# Nanobody mutations against a PemK/MazF family toxin

Target, a type II toxin-antitoxin system PemK/MazF family toxin: MYEAQQGDLIWLNFTPSFGREMRGKHPALVVSSNAYNRKTNYIIVCPITSGGNDFSGYIPLHGYKIHGRVNATQIHSFDTDRMVSKEFIDRLRGEDFLLVKQILDYSLEIDF

Starting nanobody (VHH): QVQLVESGGGLVQPGGSLRLSCAASGFNFIYYKLTWVRQAPGKGPEWIADIYVTLKKYRDDSTKGRFTISRDNAKNTLYLQMTSLKPEDTALYYCTAHHGLGGRSSGGFAYRGPGTQVTVSS

This is the structural model for those sequences.
Amino acid sequence: MYEAQQGDLIWLNFTPSFGREMRGKHPALVVSSNAYNRKTNYIIVCPITSGGNDFSGYIPLHGYKIHGRVNATQIHSFDTDRMVSKEFIDRLRGEDFLLVKQILDYSLEIDF
Amino acid sequence: QVQLVESGGGLVQPGGSLRLSCAASGFNFIYYKLTWVRQAPGKGPEWIADIYVTLKKYRDDSTKGRFTISRDNAKNTLYLQMTSLKPEDTALYYCTAHHGLGGRSSGGFAYRGPGTQVTVSS
């Protein structure tokens, strides 16, 4: 049985959604820890997009089975039921995950 | 061997400009959040700005708009461009590099340079 691991590239169904939220099937990067994923049956993810203009929150993917850019400023906590096929496509290399982590840290850093 | 070395300080008249540099070696520069901090004699540290791989934060209202943080990842170098300098900007300026989360003060920073002195006086 597949259990999501930190760094996995997976397909998720983003529907149902509202307003300007993403809809439909999109690839995403699992950023939550393995312990979180196992204990909670949720995953925390950042979506991957392939089009549009450059944005400072994007981290490009090179040399993976999934093409595009991780939107590291967009964080979702999702039930694992949103996984399309309960399997991973690829896994982010540690060095690329560290770049994503920097953008996550920017978003979550304590300002007080 | 990890090293951060600041340069570009000196004596400058009020209203002048300086560009500080922080040259880094011995670690993978792009994976670190970098900061500029200043400390005047007898005062506590004052955090000026942070820079992540693609994003910046300015933490000090008194320097905001006058000081610009930037990094050149190909040269492993952090910069602080200072303009409209005032006597109250006189301080030791140093850079830090961090590999983890911290608050508004960097209690968990990994590395710090020795600093470069900036003196603003007539």

The site centers on a target helix that presents Leu98, Leu99, Gln102, Ile103 and Tyr106. Ser56 and Ile59 lie nearby, and the loop after the helix carries acidic Glu109 and Asp111. Numbering is sequential along each chain, not by an antibody scheme.

Every structure and binding effect here is a computed prediction, and nothing has been measured. Each design is built on and compared with the current lead, initially the starting nanobody.

## Design 1

What happens when the binder takes Val53Tyr in CDR2 and Arg104Leu in CDR3?

Predicted binding is improved, and both mutations enter the current lead. Tyr53 keeps valine's backbone hydrogen bond to target Gln102 and its packing against Gln102 and Ile103, while also reaching Ile59 and Leu99. The larger ring plausibly fills this hydrophobic patch better. Binder Arg104 only grazes the target's C-terminus, and Leu104 makes no lasting contact, but this pair alone cannot assign the credit.

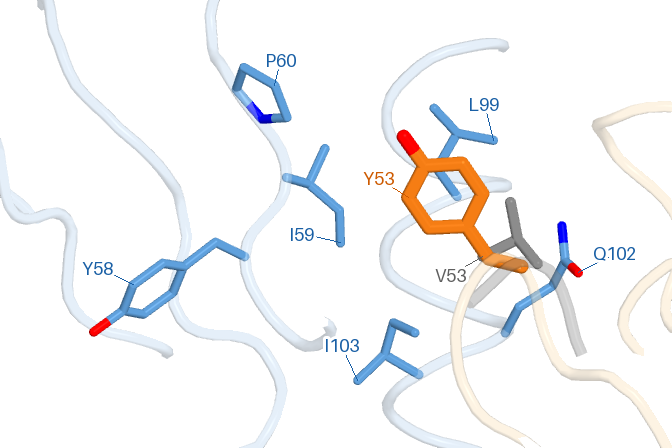
Val53Tyr, with the old side chain gray, the new one orange, and target residues including Ile59, Leu99, Gln102 and Ile103 blue. These views use one predicted model apiece and draw its polar contacts as dashes; some don't hold up in repeat predictions, and the text doesn't count them.

## Design 2

How do Tyr52Gly and Leu55Ile, both in CDR2, fare?

This design is predicted to bind far worse. In the current lead, Tyr52 lies against target Gln102, Asp105, Tyr106 and Glu109 and hydrogen-bonds to Glu109, while Leu55 meets target Ser56, Ile103 and Tyr106. The variant cannot be placed reliably. Removing the ring is a likely cause, though isoleucine's different branching may contribute.

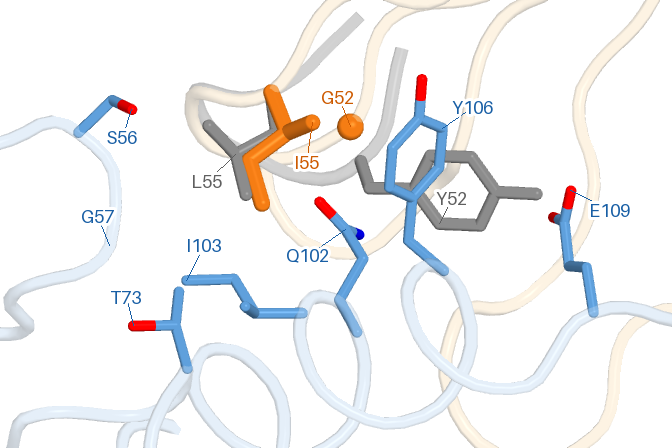
Tyr52Gly and Leu55Ile with target Ser56, Gln102, Ile103, Tyr106 and Glu109.

## Design 3

What does Tyr32Trp do in CDR1?

Predicted binding is essentially unchanged, so the current lead keeps Tyr32. Either ring only brushes target Gln102, which suggests that extra aromatic surface has little to engage here.

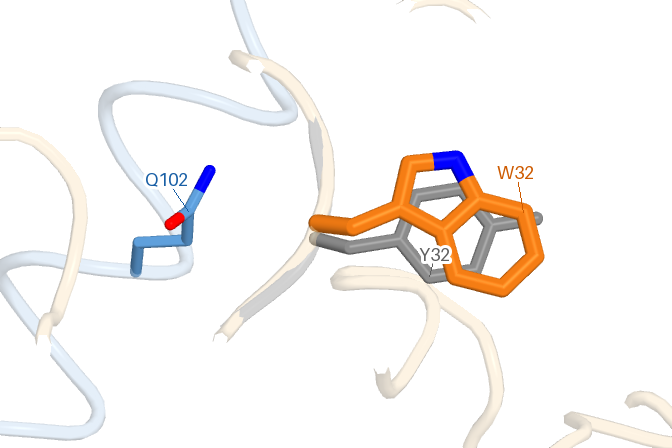
Tyr32Trp beside target Gln102.

## Design 4

What follows from combining Tyr52Phe and Tyr53Val in CDR2?

The pair is computed to be strongly unfavorable, and no dependable bound structure emerges. Phenylalanine keeps the ring at 52 but lacks the hydroxyl that can bond to target Glu109. Valine gives up the ring that reaches target Ile59 and Leu99. Either loss could matter.

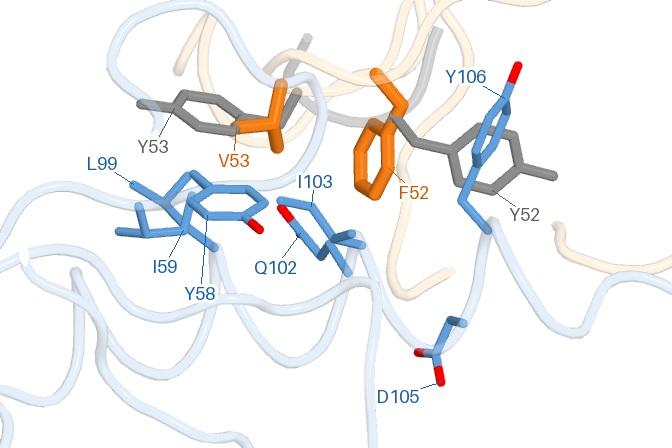
Tyr52Phe and Tyr53Val with target Ile59, Leu99, Gln102, Asp105 and Tyr106.

## Design 5

How does the binder respond to Tyr53Ser in CDR2 with Gly103Asn in CDR3?

Predicted binding is greatly reduced, and the binder's placement becomes uncertain. Serine is probably too small and polar for the patch Tyr53 covers. Binder Gly103 makes a backbone hydrogen bond to target Glu109, which the less flexible asparagine might disturb. The two effects cannot be separated.

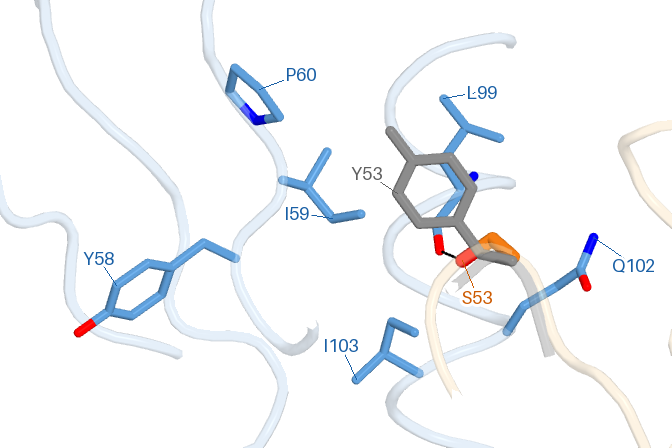
Tyr53Ser with target Ile59, Leu99, Gln102 and Ile103.

## Design 6

What is the effect of Tyr52Leu alone?

The design is predicted to bind far worse, with no trustworthy model of the complex. This time the loss belongs to position 52. Leucine is hydrophobic, but apparently cannot replace a flat ring lying along the target helix and a hydroxyl able to reach Glu109.

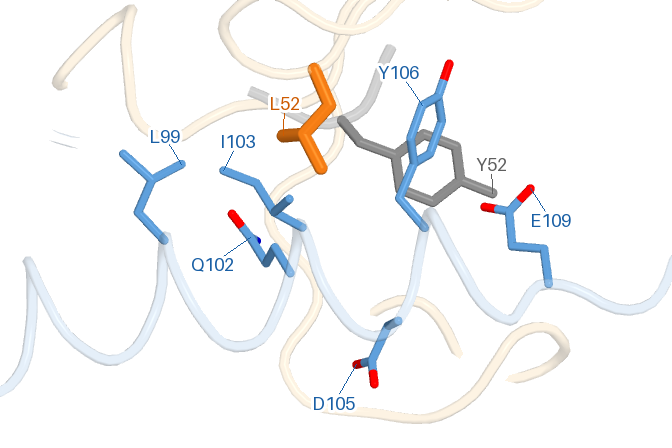
Tyr52Leu with target Gln102, Asp105, Tyr106 and Glu109.

## Design 7

How does Leu101Arg in CDR3 compare?

It is computed to be favorable, and Arg101 joins the current lead. Binder Leu101 lightly touches target Lys101 and Asp105, whereas arginine lightly touches target Gly94 and Leu98. These marginal contacts do not explain the gain. A charged side chain may simply suit the edge of the interface better.

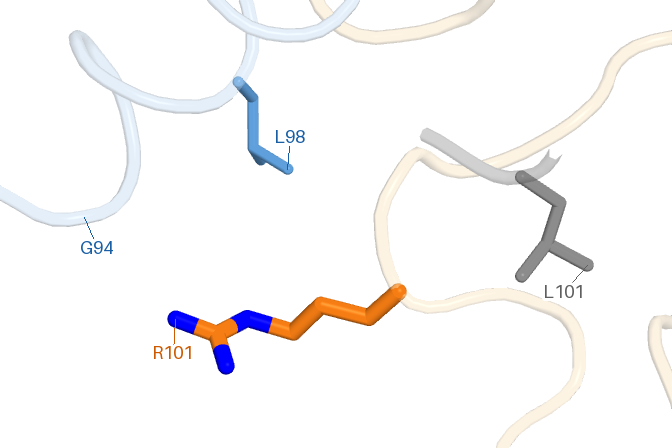
Leu101Arg near target Gly94 and Leu98, with the old binder laid onto the new pose.

## Design 8

What comes of Tyr52Lys in CDR2 together with Arg101Val in CDR3?

Predicted binding falls sharply, leaving no reliable pose. Lysine might seem suited to target Asp105 and Glu109, but its flexible chain lacks tyrosine's broad packing surface. Valine also removes the arginine just adopted, so both mutations may contribute.

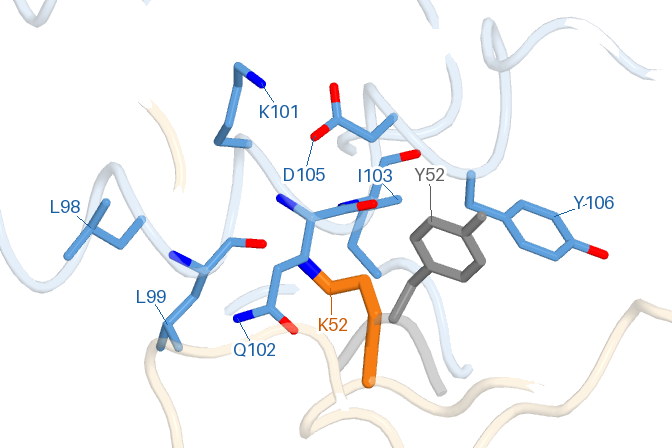
Tyr52Lys, overlaid on the earlier pose, with target Gln102, Asp105 and Tyr106.

## Design 9

Where do Ile30Val in CDR1 and Tyr52Thr in CDR2 leave the design?

It is predicted to bind far worse, and its bound arrangement is unresolved. Binder Ile30 hydrogen-bonds to target Gln102 through its backbone, which valine could in principle preserve. Threonine is much too short to mimic Tyr52, making it the likelier cause, though it is not tested alone.

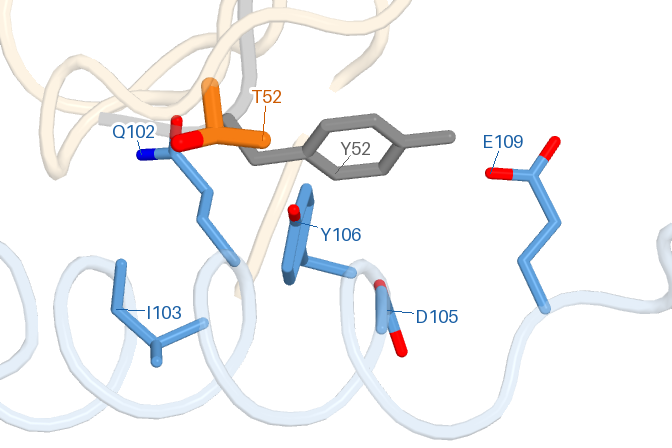
Tyr52Thr, overlaid on the earlier pose, with target Gln102, Asp105, Tyr106 and Glu109.

## Design 10

What does Tyr53Val do by itself?

Predicted binding is reduced, so Tyr53 stays. Valine retains the backbone hydrogen bond and the packing at target Gln102 and Ile103, but loses Ile59 and Leu99. Binder Tyr31 also loses a backbone hydrogen bond to Gln102, and Tyr52 its packing against Glu109.

This isolates the benefit of Tyr53 suspected in Design 1. The loss is milder than in Design 4, suggesting that Tyr52Phe does harm there, although the backgrounds differ at position 101.

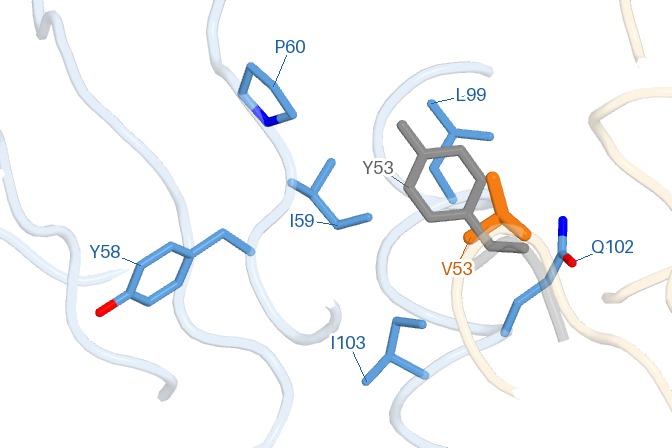
Tyr53Val with target Ile59, Leu99, Gln102 and Ile103.

## Design 11

How do two arginines fare, Tyr32Arg in CDR1 and Tyr53Arg in CDR2?

Together they are computed to be highly unfavorable, and the complex cannot be modelled with confidence. Binder Tyr32 hardly meets the target, whereas Tyr53 sits among target Ile59, Leu99 and Ile103. Putting a charge into that nonpolar patch is the more plausible problem.

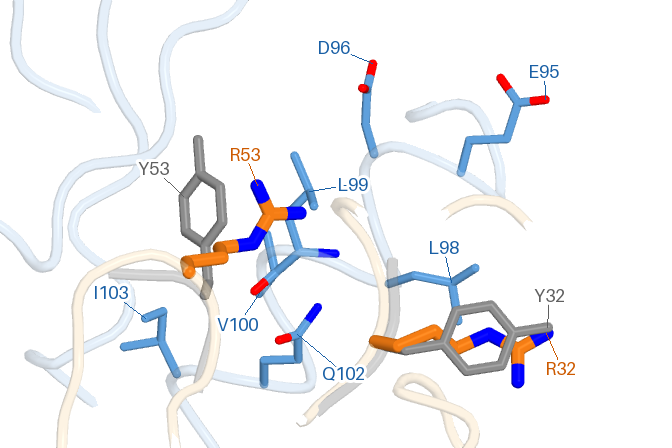
Tyr32Arg and Tyr53Arg, overlaid on the earlier pose, with target Glu95, Leu99, Gln102 and Ile103.

## Design 12

What results from Ile51Leu in CDR2 plus Leu104Arg in CDR3?

The design is predicted to bind better and becomes the current lead. Position 51 only skims target Gln102 before and after, and neither residue at 104 holds a steady contact. Binder Tyr31 loses its backbone hydrogen bond to Gln102, and Tyr52 its packing against Glu109. The contacts do not account for the gain, and neither mutation can take sole credit.

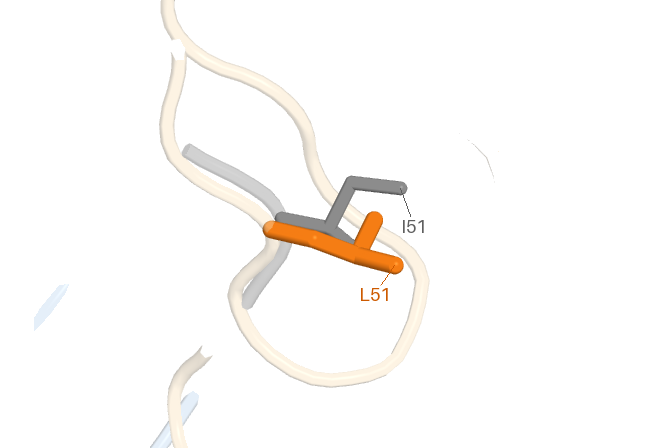
Ile51Leu, with no target residue close enough to draw.

## Design 13

What happens with Tyr53Ile and Leu55Gly in CDR2?

A large drop in predicted binding follows, with no credible placement of the binder. Isoleucine is nonpolar but shorter than tyrosine, and glycine deletes the side chain resting against target Ser56, Ile103 and Tyr106. Together they probably strip too much packing from around Ile103.

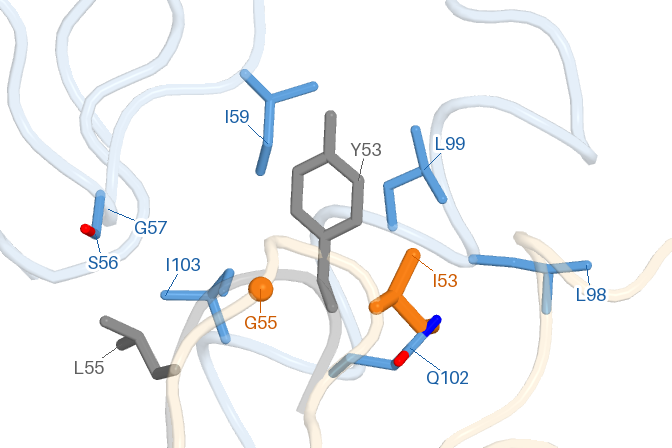
Tyr53Ile and Leu55Gly, overlaid on the earlier pose, with target Ser56, Ile59, Leu99 and Ile103.

## Design 14

How does Tyr32Phe in CDR1 compare?

Predicted binding stays about the same, and the mutation is not kept. With or without its hydroxyl, the ring only grazes target Gln102. Taken with Design 3, this suggests that tyrosine, phenylalanine and tryptophan serve similarly here.

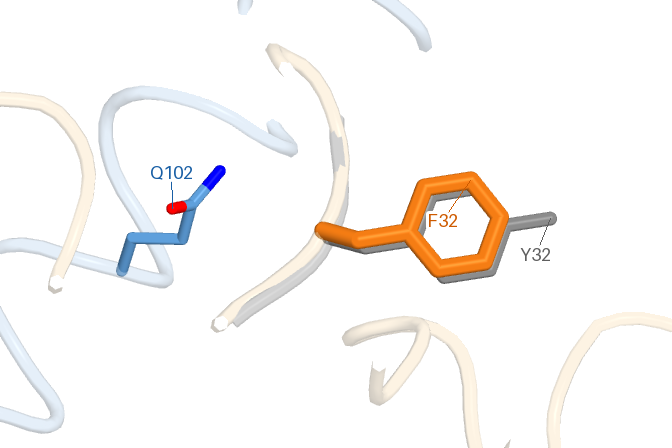
Tyr32Phe beside target Gln102.

## Design 15

What is the effect of Lys57Val in CDR2?

The mutation is computed to be unfavorable. Lys57 rests against target Tyr106, hydrogen-bonds to its backbone and forms a salt bridge with Asp111. Valine keeps only the packing, so lysine's reach and charged tip appear to be what this acidic loop rewards.

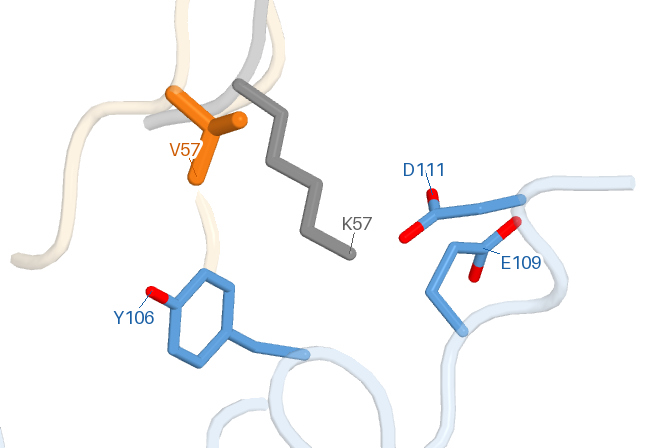
Lys57Val with target Tyr106, Glu109 and Asp111.

## Design 16

What do Tyr32His in CDR1 and Thr54Ser in CDR2 do together?

Predicted binding is reduced, although the contacts show no clear reason. Ser54, like threonine, touches target Ser56 and hydrogen-bonds to its backbone, and His32 still brushes target Gln102. Threonine's methyl or the larger ring at 32 might help shape the binder's loops.

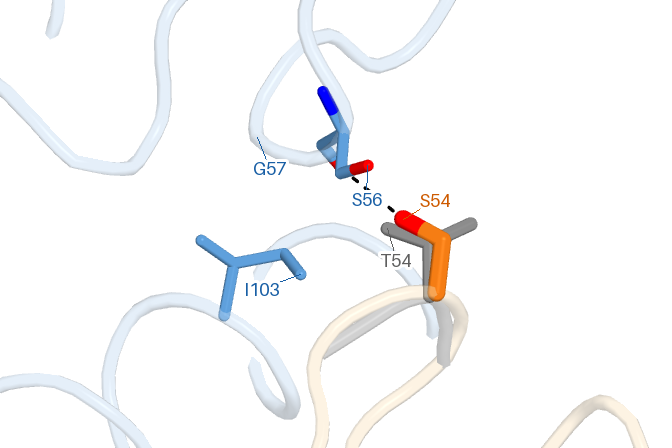
Thr54Ser with target Ser56, Gly57 and Ile103.

## Design 17

How does Tyr31Asn in CDR1 combine with Tyr53Arg in CDR2?

The design is predicted to bind far worse and yields no convincing pose. Binder Tyr31 covers target Glu95, Leu98 and Leu99, a surface that small, polar asparagine is unlikely to match. Arg53 again accompanies a large loss, as in Design 11, so the separate cost of Tyr31Asn is unknown.

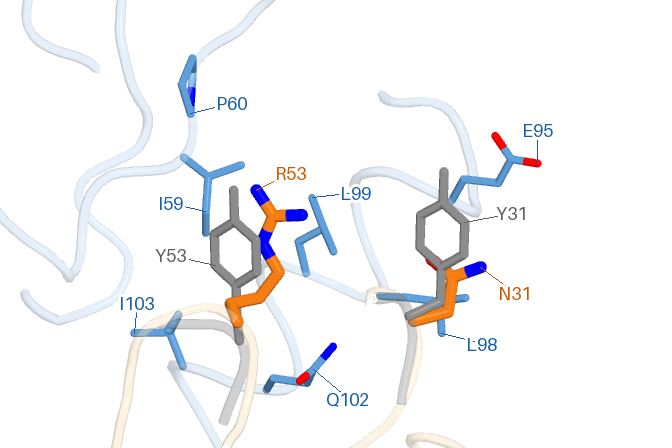
Tyr31Asn and Tyr53Arg, overlaid on the earlier pose, with target Ile59, Glu95, Leu98, Leu99 and Ile103.

## Design 18

What happens when Lys57Val is paired with His99Arg in CDR3?

Predicted binding is reduced, and the current lead stands. Arg99 lies against target Leu98 just as histidine does. Val57 again loses the hydrogen bond to target Tyr106 and the salt bridge with Asp111, and binder Thr54 loses its packing against Ser56. Given Design 15, the missing lysine may be explanation enough.

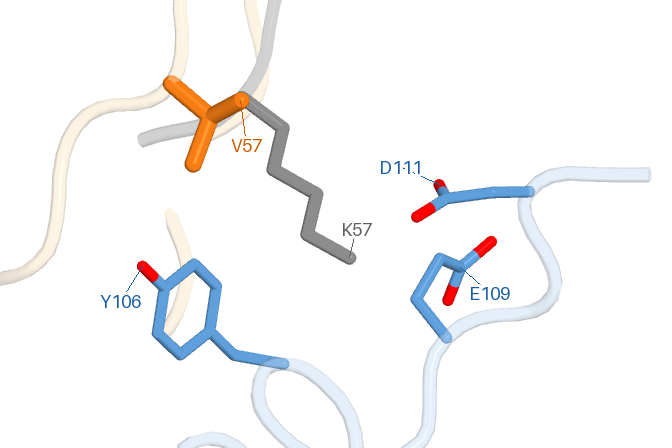
Lys57Val beside target Tyr106, Glu109 and Asp111.

## What this target wants from a binder

Design 12 is the best overall: QVQLVESGGGLVQPGGSLRLSCAASGFNFIYYKLTWVRQAPGKGPEWIADLYYTLKKYRDDSTKGRFTISRDNAKNTLYLQMTSLKPEDTALYYCTAHHGRGGRSSGGFAYRGPGTQVTVSS

It differs from the start by Ile51Leu, Val53Tyr and Leu101Arg, with position 104 back to arginine. It is predicted to bind far better than the start, and its modelled interface is moderately confident.

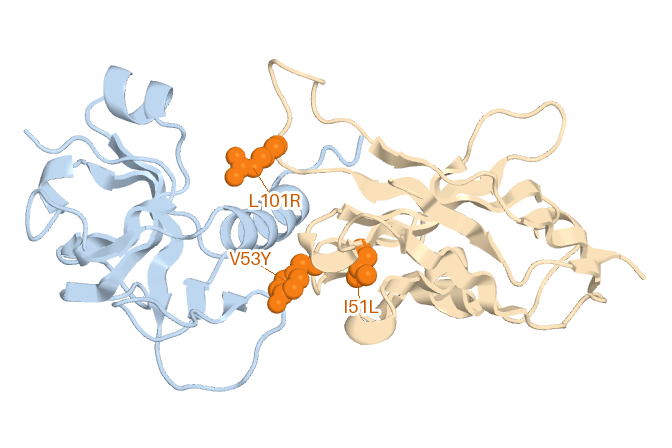
The final complex, with the target pale blue, the binder pale orange and the side chains that differ from the start as orange spheres.

The predictions favor an interface carried by CDR2, with two adjacent tyrosines. Binder Tyr52 lies along target Gln102, Asp105 and Tyr106, though its earlier hydrogen bond to Glu109 is not among the final contacts. Tyr53 spans target Ile59, Leu99 and Ile103 while its backbone bonds to Gln102. Binder Tyr31, Thr54 and Leu55 add aromatic, small polar and aliphatic contacts respectively, but none is tested alone.

At the acidic loop, the models favor long, positive side chains: binder Lys57 pairs with Asp111, and Lys33, never varied, with Glu109. They also favor Arg101, and Leu51 together with Arg104, for reasons the contacts leave open. Position 32 accepts any of the three large aromatics.

The predictions argue against replacing Tyr52, putting a smaller or charged residue at 53, or trading Lys57 for a short nonpolar side chain.